Student: What is the target, and how does the starting nanobody sit on it? Here are the sequences.

Target: MSQDEAERKVREWGFNSVFTWTDRPNAHYPPHTHAGLTTHLILQGSLTLTYPDDEEPTKLVCGPGFRLDVDAHRRHEVWIGESGCTYVIGE

Starting nanobody: QVQLQESGGGLVQAGGSLKLSCTASGLISSLYAMGWFRQIARKKREFVASIDLYYGDINYLDSVKGRFIISRDDAKNTLYLQMNSLKPEDTAVYYCAAQTLVGPPQMVDLYDYWGQGTQVTVSS

Tutor: The target is a Cupin 2 conserved barrel domain-containing protein. All structures and binding effects here are computed predictions, not experimental measurements. Numbering runs sequentially along each chain, without an antibody scheme.

The binder relies mostly on CDR3. Its P104 lies against target W21, Y29 and I89, P105 against W21, Q106 against F19, and M107 against F19, H34 and I89. Binder D109 touches target H34 and hydrogen-bonds to the backbone of A35, while L110 meets target Y29 and H32, and L101 meets P30. From CDR2, Y55 rests on target R24.

Student: What does the binder mutation Q106L do?

Tutor: Predicted affinity is lower, so the starting design remains the running best. Glutamine lies against target F19, and leucine might seem a natural partner for that ring, but the variant cannot be placed reliably. The contacts do not explain why.

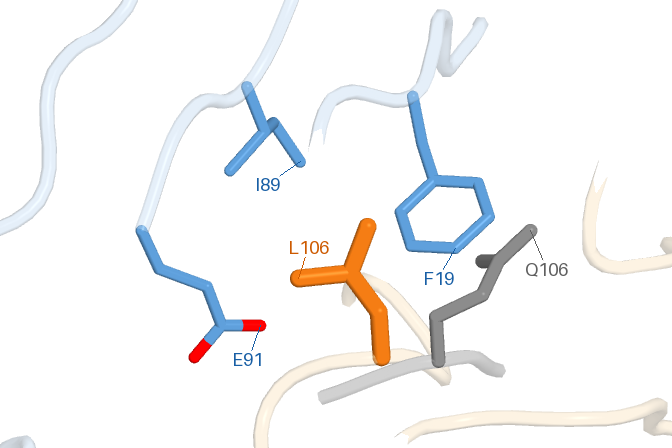
Q106L is shown near target F19, I89 and E91, with the old side chain gray, the new one orange and target residues blue. Here and below, any dashes link polar atoms that lie close in one sampled model; the text counts only contacts that most of the models share.

Student: And P104Y?

Tutor: It lowers predicted affinity and is dropped. Proline nestles against target W21, Y29 and I89, whereas the tyrosine variant has no dependable placement. Proline's compact shape and its restraint on the backbone may both matter here.

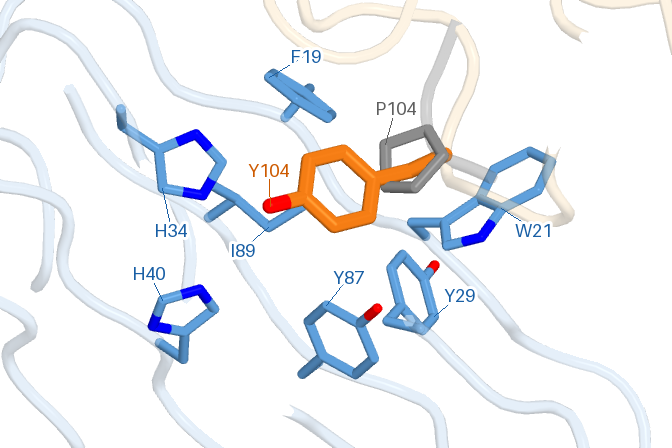
P104Y is shown among target residues including W21, Y29 and I89.

Student: What about D109E?

Tutor: Predicted affinity is lower, and aspartate stays. It touches target H34 and hydrogen-bonds to the A35 backbone. Glutamate keeps the charge but adds a carbon, which may spoil the spacing, although this variant's position is too uncertain to tell.

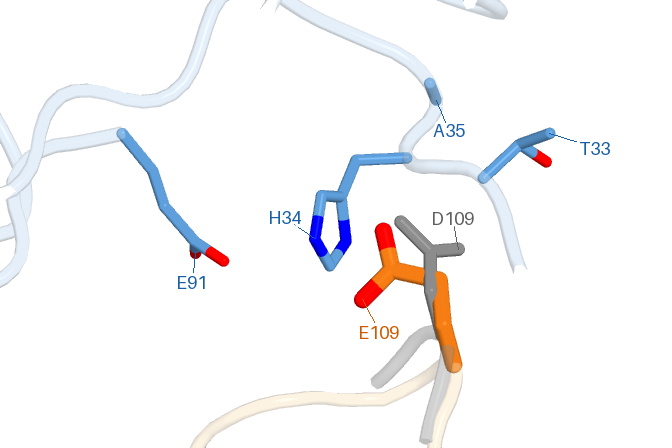
D109E appears beside target T33, H34, A35 and E91.

Student: How does L110F fare?

Tutor: Predicted affinity is higher, making this the running best. Phenylalanine keeps leucine's contacts with target Y29 and H32 and also reaches H34. Its broad ring plausibly covers this aromatic patch more fully.

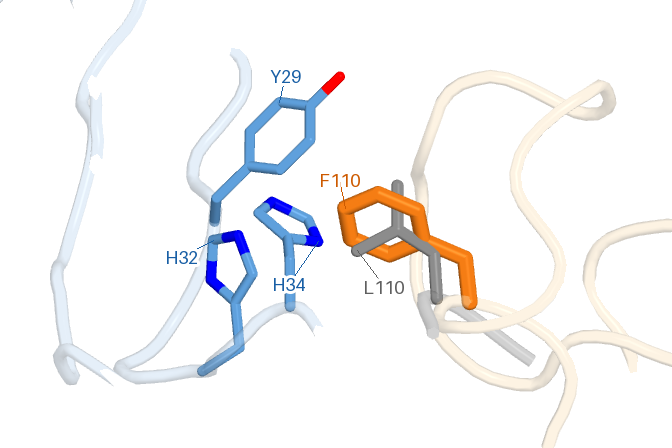
L110F is shown with target Y29, H32 and H34.

Student: From there, what does D109E/F110Q give?

Tutor: Lower predicted affinity, so the L110F design stands. Binder D109 was touching and hydrogen-bonding to target H34. Glutamate still touches H34 and bonds to the A35 backbone, but sits near the like charge of target E91. Glutamine gives up phenylalanine's packing and only grazes target Y29, and a salt bridge from binder D57 to target R24 disappears. Any of these could contribute.

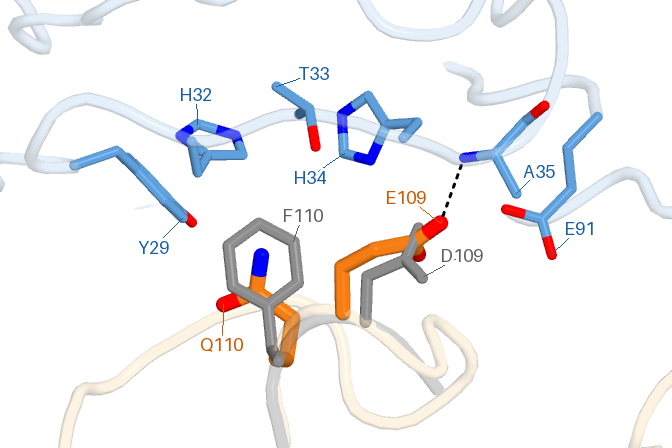
D109E/F110Q is shown with target residues including Y29, H34, A35 and E91.

Student: And Q99R/F110Q?

Tutor: This pair has higher predicted affinity, and both mutations carry forward. In place of phenylalanine's packing, glutamine now hydrogen-bonds to target H34 and the T33 backbone, a role that suits an amide able to donate and accept. Binder V102 also gains contact with target Y29, and D109 with A35. Position 99 has no steady target contact before or after, so arginine might act through loop shape. Neither mutation can be credited alone, especially as glutamine sat differently in the previous step.

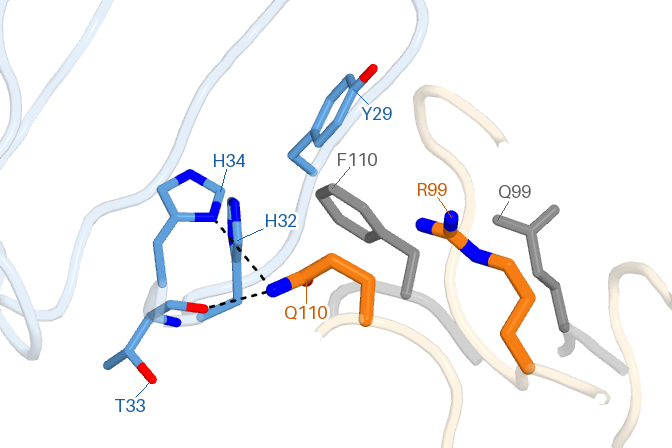
Q99R/F110Q appears with target Y29, H32, T33 and H34.

Student: What happens with V102I?

Tutor: Predicted affinity is higher, and isoleucine joins the running best. Both residues lie against target Y29, so there is no new partner. The extra carbon may simply fit the ring more snugly while preserving valine's branched shape.

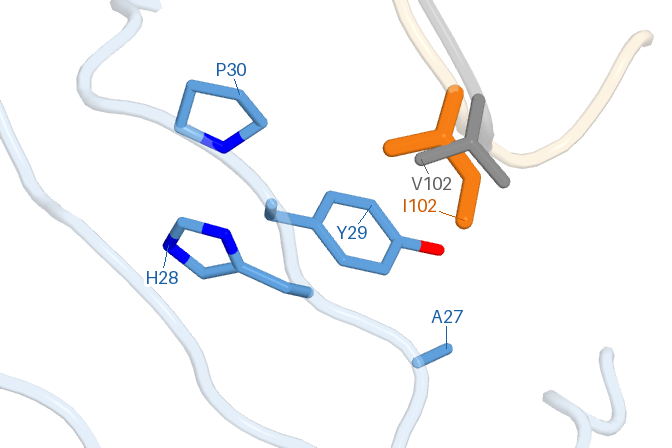
V102I is shown beside target A27, H28, Y29 and P30.

Student: How about M107R/Q110S?

Tutor: Predicted affinity is far lower, and the pair is discarded. Methionine lay against target F19, H34 and I89, and glutamine bonded to T33 and H34; the variant has no trustworthy pose. Arginine may put charge into a largely nonpolar spot, and serine may fall short of glutamine's partners.

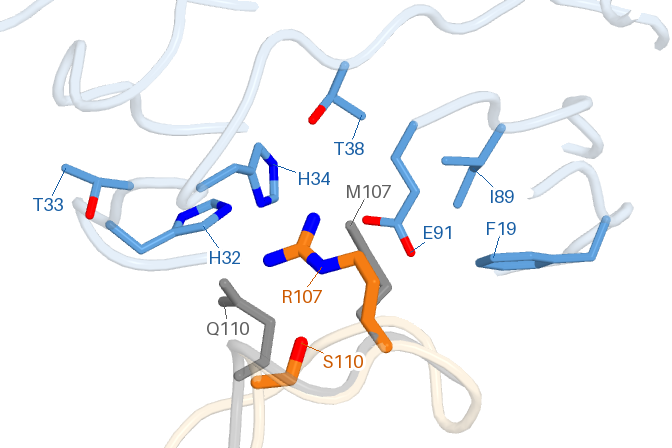
M107R/Q110S is laid onto the earlier design's pose, near target F19, T33, H34 and I89.

Student: What does P105Q/M107F do?

Tutor: It gives much lower predicted affinity and is not kept. Proline's contact with target W21 and methionine's with F19, H34 and I89 give way to an uncertain arrangement. Glutamine could loosen the loop, or a rigid phenyl ring could fit poorly where methionine bends. This step cannot separate them.

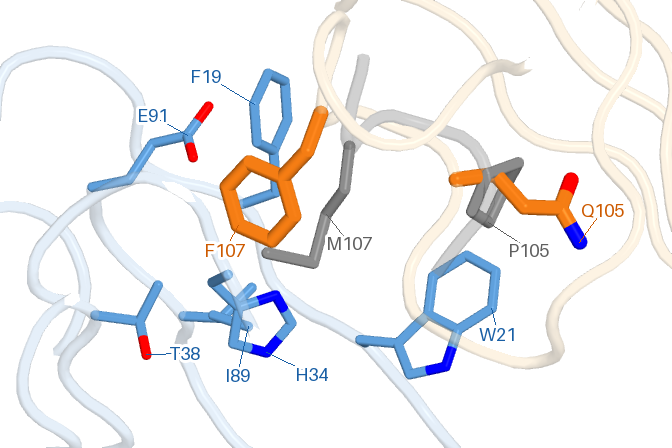
P105Q/M107F is shown with target residues including F19, W21, H34 and I89.

Student: And D57E/P104D?

Tutor: Far lower predicted affinity leaves the running best unchanged. Binder D57 formed a salt bridge with target R24, and P104 sat against F19, W21, Y29 and I89. The new contacts cannot be read reliably. A carboxylate among those hydrophobic groups is probably costly, though lengthening the acid at 57 might also hurt.

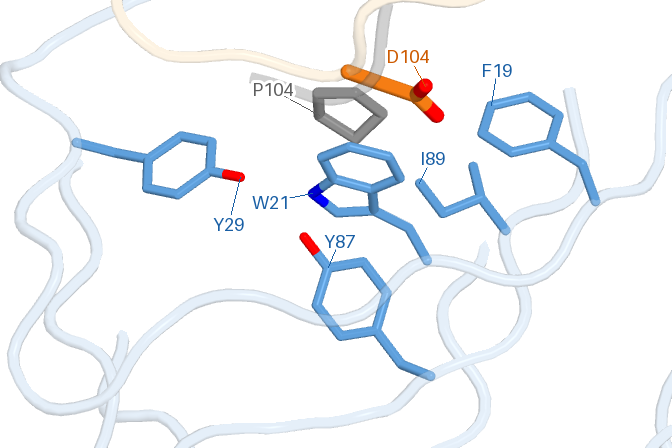
P104D is laid onto the earlier design's pose, among target F19, W21, Y29, Y87 and I89.

Student: What comes of D57N/G103Y?

Tutor: Predicted affinity is much lower, so neither is retained. Asparagine removes the charge that paired with target R24. Glycine only brushes target W21 and Y29, but may allow a turn or close approach that tyrosine prevents. With no settled pose for the variant, both ideas remain tentative.

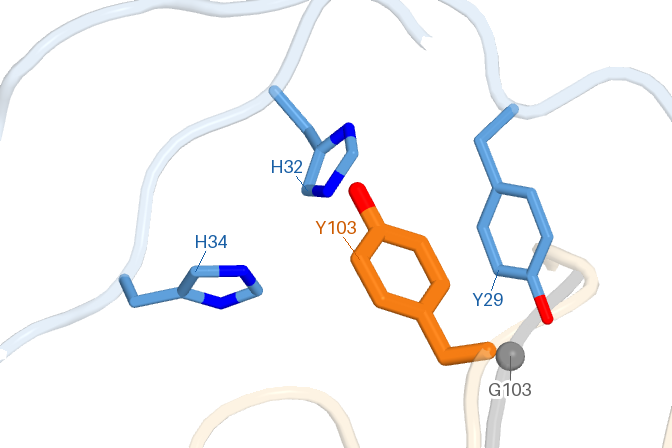
G103Y appears near target Y29, H32 and H34.

Student: What about P104G?

Tutor: Proline stays, because predicted affinity is far lower with glycine. The ring that met target F19, W21, Y29 and I89 is gone, and the binder's placement becomes unclear. Since glycine adds neither bulk nor charge, this suggests that proline's own surface or stiffness is valuable.

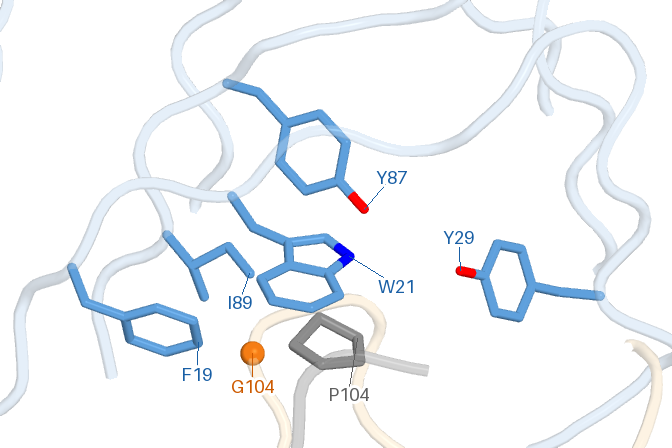
P104G is shown among target F19, W21, Y29, Y87 and I89.

Student: How does D109T turn out?

Tutor: Predicted affinity is much lower, and the mutation is dropped. Aspartate touched target A35 and hydrogen-bonded to its backbone, despite the nearby negative E91. Threonine merely skims E91. Removing the repulsion apparently does not make up for losing the hold on A35.

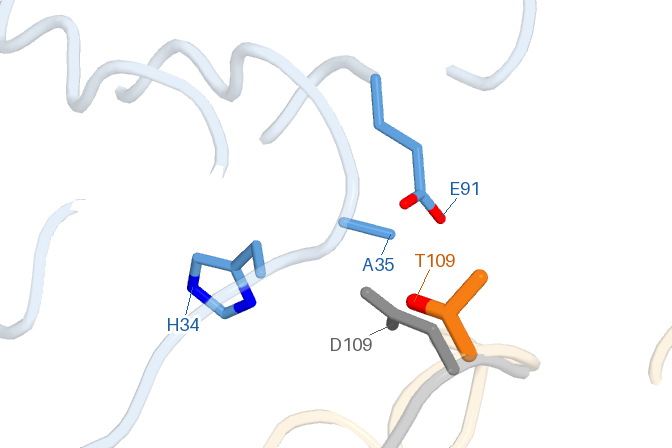
D109T is shown beside target H34, A35 and E91.

Student: And P105L/D109Y?

Tutor: The running best holds, as this pair has far lower predicted affinity. It replaces the proline on target W21 and the aspartate bonded to A35, and no clear binding arrangement emerges. Leucine may relax the loop, and tyrosine is a bulky substitute for a short acid, but their separate effects are unknown.

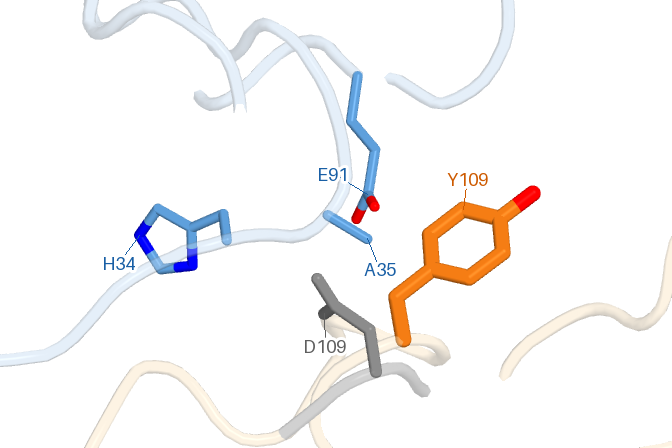
D109Y appears with target H34, A35 and E91.

Student: What does M107A do?

Tutor: It makes predicted affinity much lower, so methionine remains. Alanine still touches target F19 but no longer reaches H34 or I89. Binder P104 also loses target Y29, and D109 loses its contact and hydrogen bond with A35, although Q110 gains packing against H34. Methionine's length seems to help seat the surrounding loop.

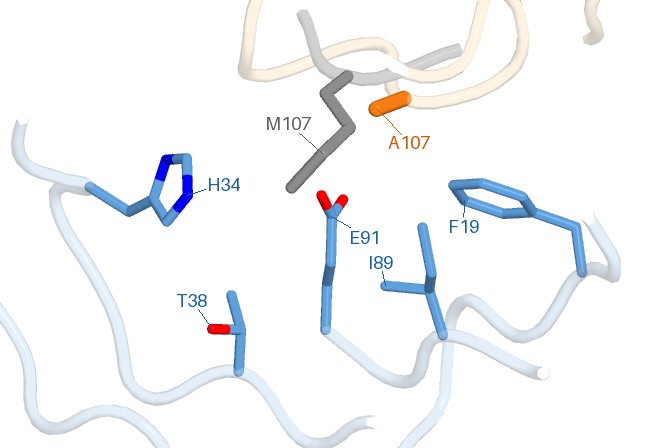
M107A is shown with target F19, H34, T38, I89 and E91.

Student: How about I102Y?

Tutor: Predicted affinity is far lower, and isoleucine is kept. Tyrosine retains target Y29, adds contact with D23 and A27, and hydrogen-bonds to D23. Those gains do not explain the result. Perhaps accommodating the larger ring, or stripping water from target D23, costs more than they return.

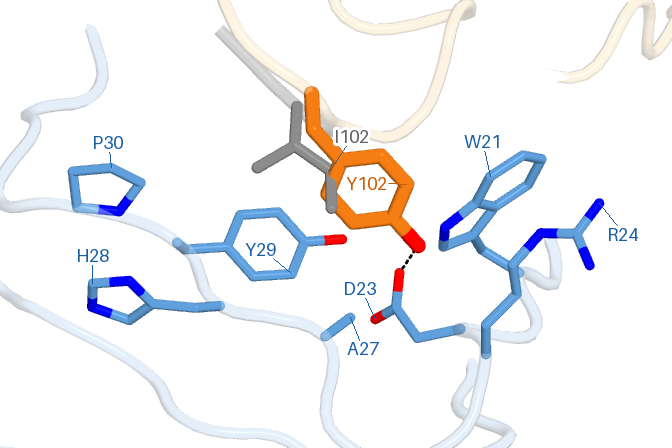
I102Y is shown near target residues including D23, A27 and Y29.

Student: And P104K?

Tutor: Much lower predicted affinity rules it out. Proline's seat against target F19, W21, Y29 and I89 has no reliable counterpart in the variant. Lysine is long, flexible and charged, and like tyrosine, aspartate and glycine, it probably cannot reproduce that compact fit.

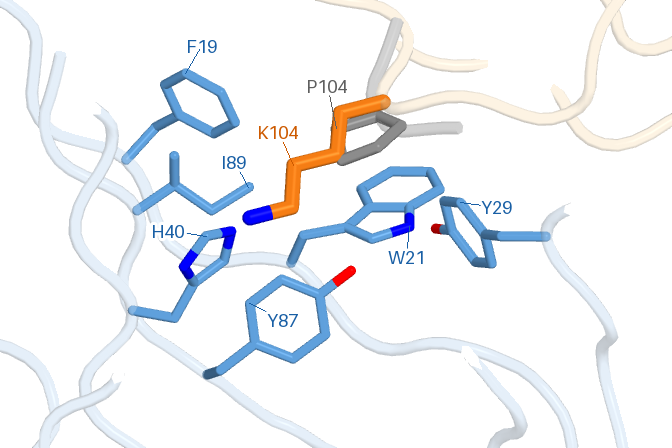
P104K is laid onto the earlier design's pose, near target F19, W21, Y29 and I89.

Student: What happens with Y55F/Q110S?

Tutor: Predicted affinity is far lower, so neither carries forward. Phenylalanine rests on target R24 as tyrosine did. Serine loses glutamine's hydrogen bonds to target T33 and H34 and scarcely reaches H34, while binder D109 shifts its packing from A35 to H34. The lost bonds are the likelier cause, but neither mutation is tested alone.

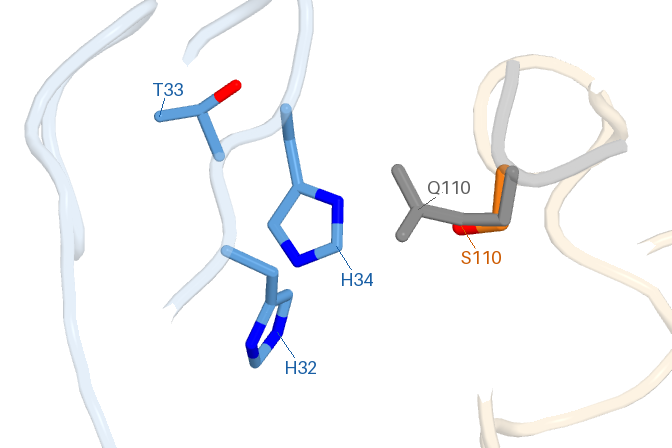
Q110S is shown beside target H32, T33 and H34.

Student: Which design comes out best overall?

Tutor: The one carrying Q99R/V102I/L110Q relative to the start. Its predicted affinity is far higher than the starting design's, and its interface is modelled with confidence.

Its sequence is: QVQLQESGGGLVQAGGSLKLSCTASGLISSLYAMGWFRQIARKKREFVASIDLYYGDINYLDSVKGRFIISRDDAKNTLYLQMNSLKPEDTAVYYCAARTLIGPPQMVDQYDYWGQGTQVTVSS

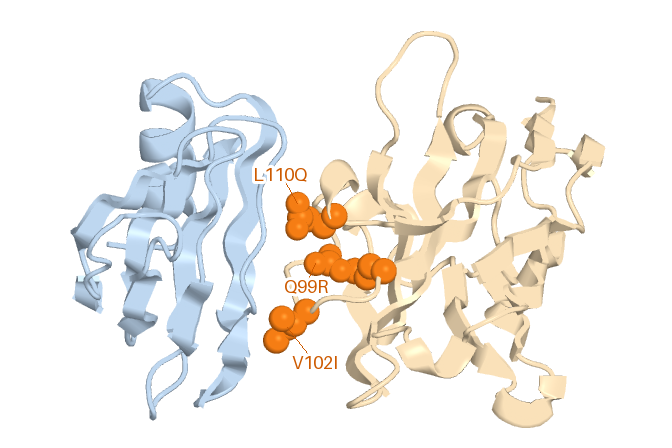
The whole final complex is shown with the target pale blue, the binder pale orange and the side chains of Q99R/V102I/L110Q as orange spheres.

Student: So what does this target want from a binder?

Tutor: The predictions favor a closely fitted, nonpolar CDR3 core over target F19, W21, Y29 and I89. That means compact, rigid proline at binder position 104, long, flexible methionine at 107, and branched isoleucine at 102 against Y29. Binder P105 and Q106 border this core, although P105 is only changed alongside other mutations.

Beside it, they favor polar groups with suitable reach: aspartate at 109 for the target's A35 backbone, and glutamine at 110 for T33 and H34, in company with binder R99. Phenylalanine at 110 also outperforms leucine. In CDR2, Y55 and D57 engage target R24, though their individual worth is not isolated.

The predictions argue against replacing binder P104, trimming M107 to alanine, putting leucine at 106 or tyrosine at 102, and swapping D109 even for glutamate. Pairs that put arginine or phenylalanine at 107, tyrosine at 103 or serine at 110 also fare poorly. On this surface, a side chain's shape and reach appear to matter more than how many neighbors it touches.